# A minibinder for a Nocardioidaceae GAF domain-containing protein

Our target is a GAF domain-containing protein from Nocardioidaceae.

Target sequence: MTTDSPAGPPEAPGPPEDAERTRRRDPLDLAQTVLALHEAADSDETIERIAAYSRAAVGCDDAGVMLLLGRNQVDTAGATSDTVVRAHDLQIKLDEGPCLAALEHTETIYRVEDTTTDTQWPRWSAAVADLGYRSVLSVPLATKSRRYGSLNVYAFEPRAFDQDDMAVTMILARHASASLAANLDIEGLRKAVDARKLIGIAMGMIMERYGIDADRAFDVLRRLSQAENIKLRDVARQVVEDRGLSHD

Starting binder: PTPEERRRQRIALRRMLRGMGLDTSWAPDSALDTMLFAMAVIFGGERPTRPFAEMVARDLYHLFFFIFRAKQ

Predicted starting complex, target first:
Amino acid sequence: MTTDSPAGPPEAPGPPEDAERTRRRDPLDLAQTVLALHEAADSDETIERIAAYSRAAVGCDDAGVMLLLGRNQVDTAGATSDTVVRAHDLQIKLDEGPCLAALEHTETIYRVEDTTTDTQWPRWSAAVADLGYRSVLSVPLATKSRRYGSLNVYAFEPRAFDQDDMAVTMILARHASASLAANLDIEGLRKAVDARKLIGIAMGMIMERYGIDADRAFDVLRRLSQAENIKLRDVARQVVEDRGLSHD
Amino acid sequence: PTPEERRRQRIALRRMLRGMGLDTSWAPDSALDTMLFAMAVIFGGERPTRPFAEMVARDLYHLFFFIFRAKQ
């Protein structure tokens, strides 16, 4: 005599505890992230948010976007930390790394399993290991007709990125590429890079003056931008011109 | 926060700014609400010291004065 299963058997617990993994994402969360990318009204915010959304959706430690600004010019357009910018700058200086490789090969995903043992980009990976990153995933930002750059995600742990993470990152890259294609030419890409630099300066002033971290400093700028319907670069410019909100 | 709590926060912010000699008559409630959001982000759930809270409020007041004048 059994009294179980009134609506069907409940799922038995599986041997692995997949529900406890922080890196696995609900498909609805990814869909909501994609919608947020397309709903942003400010191109500066869209580009900065690609990195932040990618970090959240993948569940990695940091993320960044490297843009191709012309035939031989690349720079960082969005980053969740200054450490990402340094990792990108090292790659440009050394002329090697997965982010640059993704610019050249728009159908290939590049993964560094462990920066301390990597042989693909030994100089860059060693330098990035010194910054604390142990694994990296780089994905092209491209459409069929144009290359825009690369979307790059970083983790402090080695071997942090599995096949699901690669798929999520590529989906985000495809949607980010569509957004860039709809709204930006080469001059727009250069303006986005310039805006990032100005935003970074403003964030640094806020961080120093109030003793808060980069995420909170960015949130201050974002709140001011959104509430007043002013471009993020213009809020950042005002902060810099007011010498970091000091007014005596 | 509730609408009533937000209203009390606006009154407190105007009082703080006026106590520092800053005219608030130019600032609509929406500008004060944005300043309150930014202050909450800066404080991060911690109770600030009064001198720190006044420094932040003064900074945001001047930033917002420029922003609102530029939008007109």
């Amino acid at each position: 005599m059994t009294t179980d299963s009134p609506a069907g058997p409940p799922e038995a617990p599986g041997p692995p505890e997949d529900a406890e993994r922080t890196r696995r994402r609900d498909p609805l969360d990814l869909a909501q992230t994609v919608l947020a990318l397309h709903e942003a009204a400010d191109s500066d915010e869209t580009i900065e948010r690609i990195a932040a959304y990618s970090r959240a959706a993948v569940g990695c430690d940091d993320a960044g976007v490297m843009l191709l600004l012309g035939r031989n010019q690349v720079d960082t357009a969005g980053a969740t930390s200054d450490t990402v910018v340094r990792a990108h700058d090292l790659q440009i200086k050394l002329d090697e790394g997965p982010c640059l490789a993704a610019l050249e090969h728009t159908e290939t995903i590049y993964r560094v399993e462990d920066t301390t043992t990597d042989t693909q980009w030994p100089r860059w990976s060693a330098a990035v290991a010194d910054l604390g990153y142990r694994s990296v995933l780089s994905v092209p930002l491209a459409t069929k007709s144009r290359r825009y750059g690369s979307l790059n995600v970083y983790a402090f742990e080695p071997r942090a990125f599995d096949q699901d993470d690669m798929a999520v990152t590529m989906i985000l890259a495809r949607h980010a590429s569509a957004s860039l294609a709809a709204n930006l030419d080469i001059e727009g890409l250069r303006k986005a890079v310039d805006a990032r630099k100005l935003i970074g300066i403003a964030m640094g002033m806020i961080m120093e003056r109030y003793g808060i971290d980069a995420d909170r400093a960015f949130d201050v700028l974002r709140r001011l931008s959104q509430a007043e319907n002013i471009k993020l670069r213009d809020v950042a410019r005002q902060v810099v011109e007011d010498r970091g909100l000091s007014h005596d | 926060p509730t609408p009533e709590e937000r209203r009390r926060q606006r009154i407190a912010l105007r009082r703080m700014l006026r106590g520092m000699g800053l005219d608030t008559s130019w600032a609509p409630d929406s500008a004060l609400d944005t300043m309150l959001f930014a202050m909450a982000v800066i404080f991060g759930g911690e109770r600030p010291t009064r001198p720190f809270a006044e420094m932040v409020a003064r900074d945001l007041y001047h930033l917002f004065f420029f922003i609102f004048r530029a939008k007109q």

Every structure here, and every verdict on binding, comes from a computer's assessment of a predicted interface rather than from measurement.

## Helices 2 and 3 against the target

We begin with V41Y, in the binder's second helix, and this mutant is predicted to bind worse than the start. Val41 rests against the target's Arg216, Asp219 and Val220, and its backbone hydrogen-bonds to Arg216. With tyrosine the binder cannot be placed reliably, so we can only infer that the ring is too bulky. The start remains our incumbent, the design to beat.

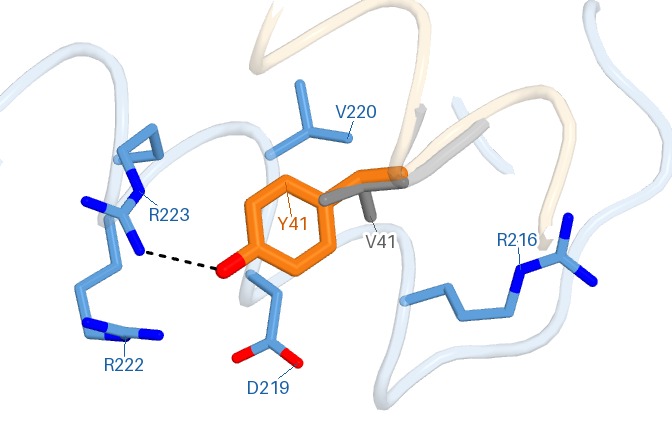
V41Y, with the old side chain gray, the new one orange, and target residues including Arg216, Asp219 and Val220 blue. Dashes in these pictures mark polar contacts in a single prediction; the text goes by what most predictions agree on, which may be fewer bonds.

Now take I42W in helix 2 together with D59E in helix 3. The pair scores far below the incumbent and is dropped. Ile42 lies against the target's Tyr210 and Val220, while Asp59 forms a salt bridge with target Arg209 and a hydrogen bond with Tyr210. The mutant's position is uncertain: either tryptophan's bulk or glutamate's extra reach could upset this patch.

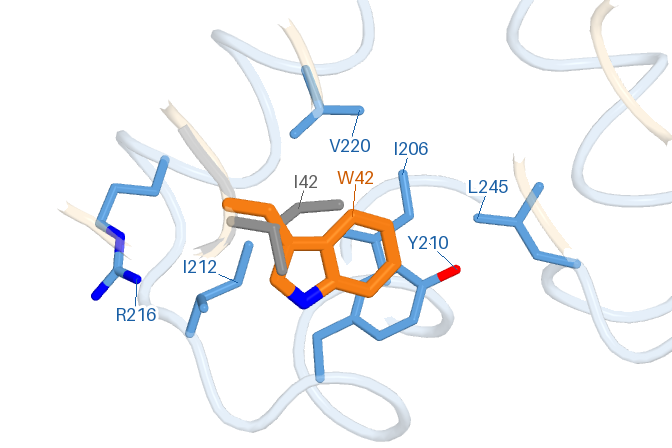
I42W, overlaid on the incumbent's pose, near target Tyr210, Arg216 and Val220.

Combining F37D in helix 2 with L63F in helix 3 gives a mutant predicted to bind better. Phe37 has no consistent partner, whereas Asp37 meets the target's positively charged Arg223. Leu63 touches target Gln238 and Val239; Phe63 stays with Gln238, adds a backbone hydrogen bond to it, and trades Val239 for the hydrophobic Leu224 and Val235. Either edit could carry the gain, which comes despite some lost contacts at the binder's Lys71. Both go forward.

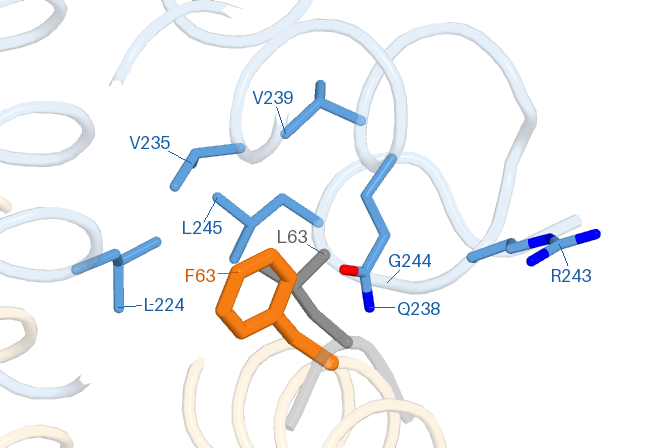
L63F among target Leu224, Val235, Gln238 and Val239.

With D59F, the design falls far below this new incumbent. Phenylalanine can make neither the salt bridge to target Arg209 nor the side-chain hydrogen bond to Tyr210, and no dependable binding arrangement emerges. Those polar links probably help anchor helix 3, and Asp59 stays.

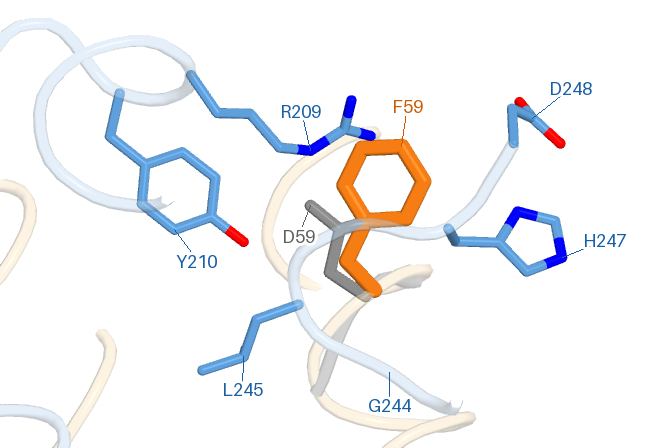
D59F, overlaid on the incumbent's pose, beside target Arg209 and Tyr210.

One helical turn along, F63N is predicted to bind worse. Asparagine keeps the backbone hydrogen bond to target Gln238 and touches Asp242, but lets go of Leu224 and Val235. The binder's Thr34 gains a hydrogen bond to target Glu228, apparently too little to repay the lost hydrophobic packing. We keep Phe63.

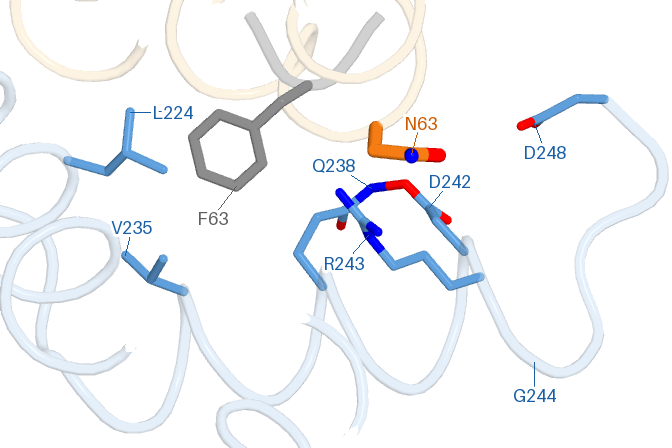
F63N with target Leu224, Val235, Gln238 and Asp242.

V41Y comes up again, now alongside Asp37 and Phe63, and scores far below the incumbent. Here Val41 touches the target's Arg223 as well as Arg216, Asp219 and Val220. Tyrosine again leaves the docking in doubt, consistent with a site too tight for its ring, and is set aside.

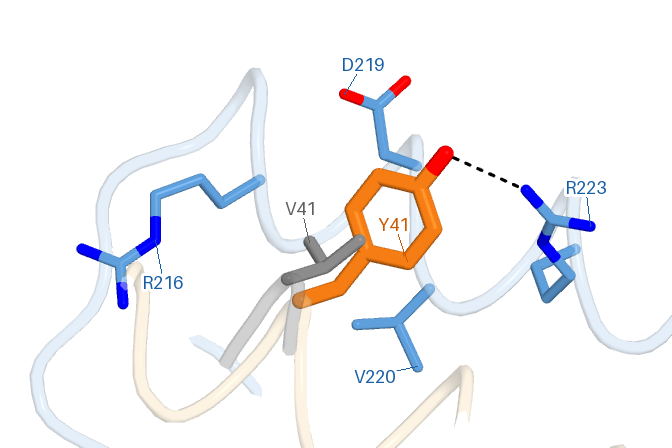
V41Y facing target Arg216, Asp219, Val220 and Arg223.

What about V56Y, in helix 3? It is predicted to bind far worse. Val56 sits against the target's Tyr210, which the binder's Ile42 and Asp59 also touch. The mutant gives no trustworthy structure to inspect, but crowding around that ring is a reasonable guess. The incumbent holds.

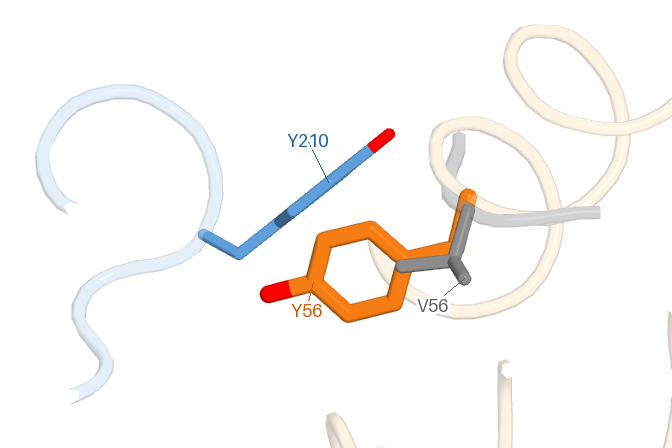
V56Y next to target Tyr210.

## The C-terminal half of helix 3

The mutant F63H scores below the incumbent. Histidine still reaches the target's Leu224 and Gln238, and even hydrogen-bonds to Glu228, but loses Val235 and the backbone bond to Gln238. Nearby, the binder's Ile67 shifts from target Ile230 to Glu228 and Gln238. As with asparagine, a smaller, more polar side chain seems a poor exchange for phenylalanine, which stays.

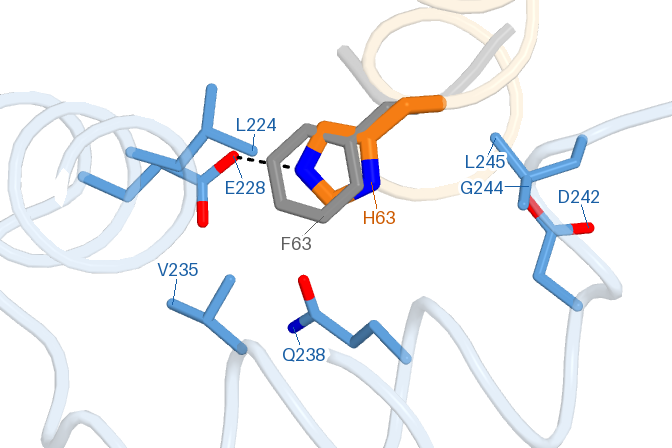
F63H with target Leu224, Glu228, Val235 and Gln238.

Next come F43K in helix 2 and F63K and F64R in helix 3, together predicted to bind far worse. Phe43 only grazes the target's Arg216, but Phe63 covers Leu224 and Val235, and Phe64 lies on Leu224 and Glu228. The mutant finds no convincing placement. Replacing both rings over Leu224 with charges may be responsible, though we cannot separate the edits. None is kept.

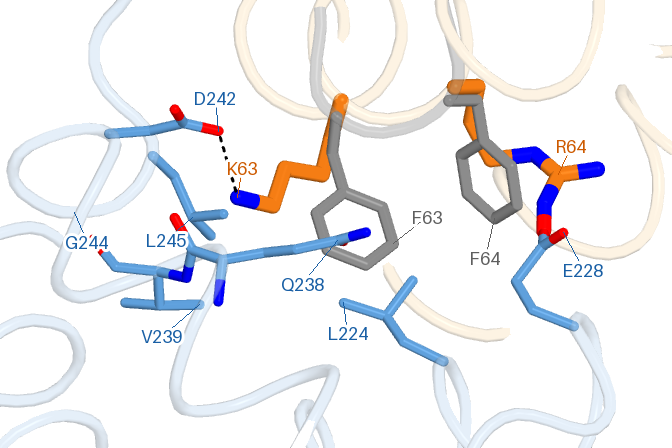
F63K and F64R near target Leu224, Glu228 and Gln238.

F66R lifts the design above the incumbent. Phe66 leans on the target's Arg243, whereas Arg66 lies along Gln238 and forms a salt bridge with Asp242. That charge pairing plausibly outweighs the loss of the backbone hydrogen bond from binder Phe63 to target Gln238. This mutant becomes the incumbent.

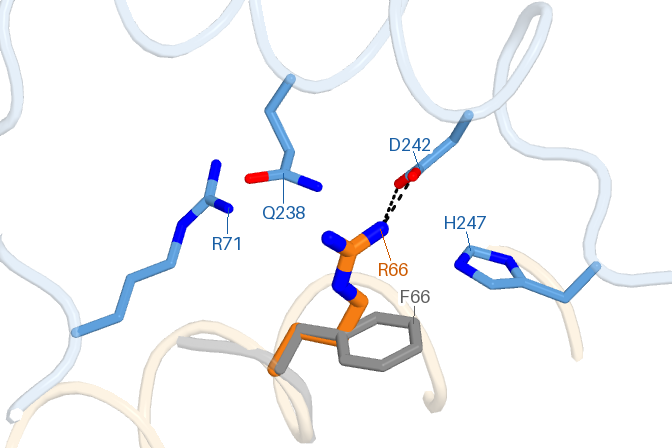
F66R, with the previous binder overlaid on the new pose, near target Gln238 and Asp242.

## Along the target from Arg216 to Glu228

Back in helix 2, V41I is predicted to bind better. Isoleucine preserves the backbone hydrogen bond to target Arg216 and the packing against Arg216, Asp219 and Val220. It gives up target Arg223 in this model, but that arginine now touches the binder's Thr34 and forms a salt bridge with Asp37. The site seems to welcome a slightly larger branched side chain, though not tyrosine. Ile41 is carried forward.

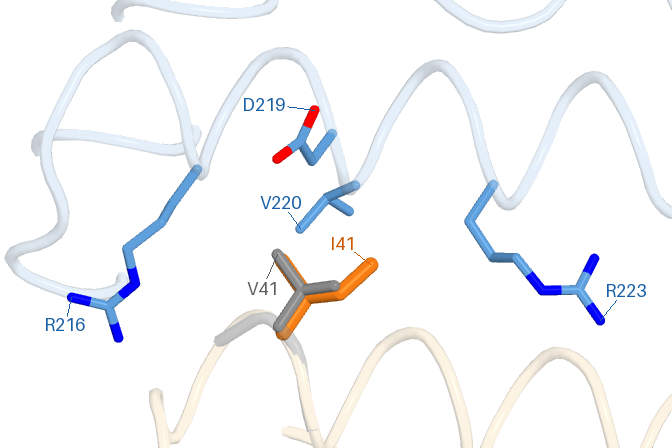
V41I against target Arg216, Asp219, Val220 and Arg223.

A mutant carrying L60M, F64V and F68R, all in helix 3, scores above the incumbent. Position 60 only brushes the target before and after. Val64 gives up phenylalanine's packing on target Leu224 and Ala227, while Arg68 keeps the contact with Glu228 and adds a salt bridge to it. In helix 2, Ala38 settles onto target Leu224, and Thr34 leaves Arg223 and Leu224 to hydrogen-bond with Glu228. The salt bridge is a tempting explanation, but no edit is tested alone. All three join the incumbent.

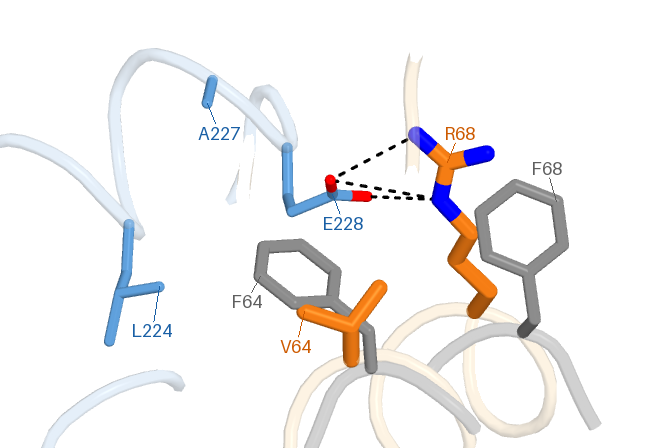
F64V and F68R beside target Leu224, Ala227 and Glu228.

Make the edit A38E, and the design is predicted to bind worse. Ala38 simply touches target Leu224; glutamate does too, while also reaching Val220 and hydrogen-bonding to the Leu224 backbone. The contacts do not explain the drop, though burying a charge among hydrophobic residues may be costly. Alanine remains.

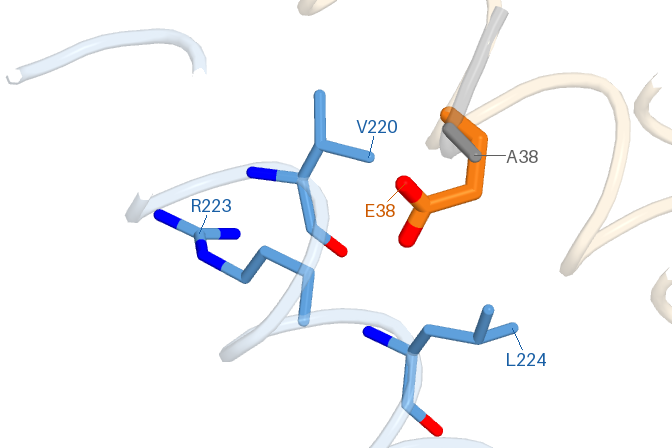
A38E with target Val220, Arg223 and Leu224.

F43D, also in helix 2, scores about level with the incumbent. Like phenylalanine, aspartate merely skims the target's Arg216, and the opposite charges form no salt bridge. The edit is not adopted.

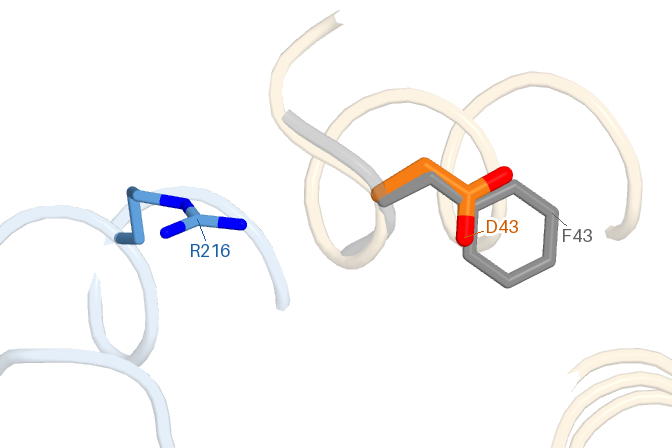
F43D near target Arg216.

## Helix 1 and the complex as a whole

With P3E, in helix 1, predicted binding is essentially unchanged. Neither proline nor glutamate makes lasting contact with the target, and a new contact between binder Arg58 and target Asp248 brings no evident benefit. The incumbent stands.

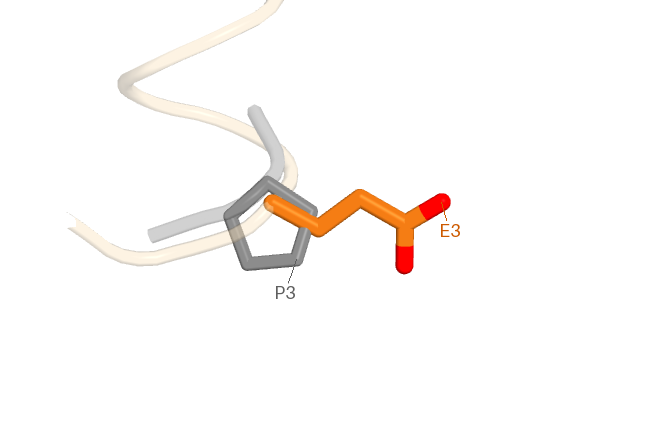
P3E, with no target residue close enough to draw.

The best design overall therefore carries F37D, V41I, L60M, L63F, F64V, F66R and F68R. It is predicted to bind far better than the start, and its interface is modelled with confidence.

Final binder: PTPEERRRQRIALRRMLRGMGLDTSWAPDSALDTMLDAMAIIFGGERPTRPFAEMVARDMYHFVFRIRRAKQ

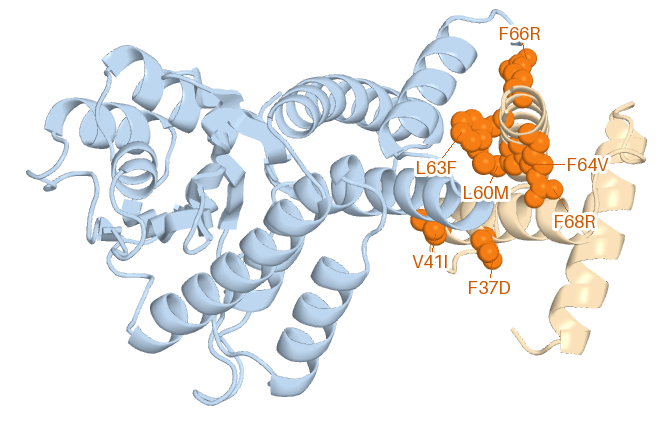
The whole final complex, with the target pale blue, the binder pale orange, and side chains that differ from the start as orange spheres.

## What this target wants from a binder

The predictions favor closely fitted hydrophobic side chains on helices 2 and 3. The binder's Ile41 and Ile42 cover target Val220 while their backbones bond to Arg216. Ile42, Phe52, Met55 and Val56 gather around target Tyr210. At position 63, phenylalanine, spanning target Leu224, Val235, Gln238 and Val239, is preferred to asparagine or histidine, and at 38 a small alanine is preferred to glutamate.

Around that core, the favored design matches charges. Binder Asp59 pairs with target Arg209 and hydrogen-bonds to Tyr210, Asp37 pairs with target Arg223, and Arg66 with target Asp242. The target's Glu228 takes salt bridges from Arg68 and Lys71 and a hydrogen bond from Thr34.

The predictions argue against tyrosine at binder positions 41 and 56, against replacing Asp59 with a hydrophobic ring, and against putting polar side chains at 38 or 63, even when they offer a new hydrogen bond. Acidic residues at positions 3 and 43, which scarcely engage the target, make little predicted difference.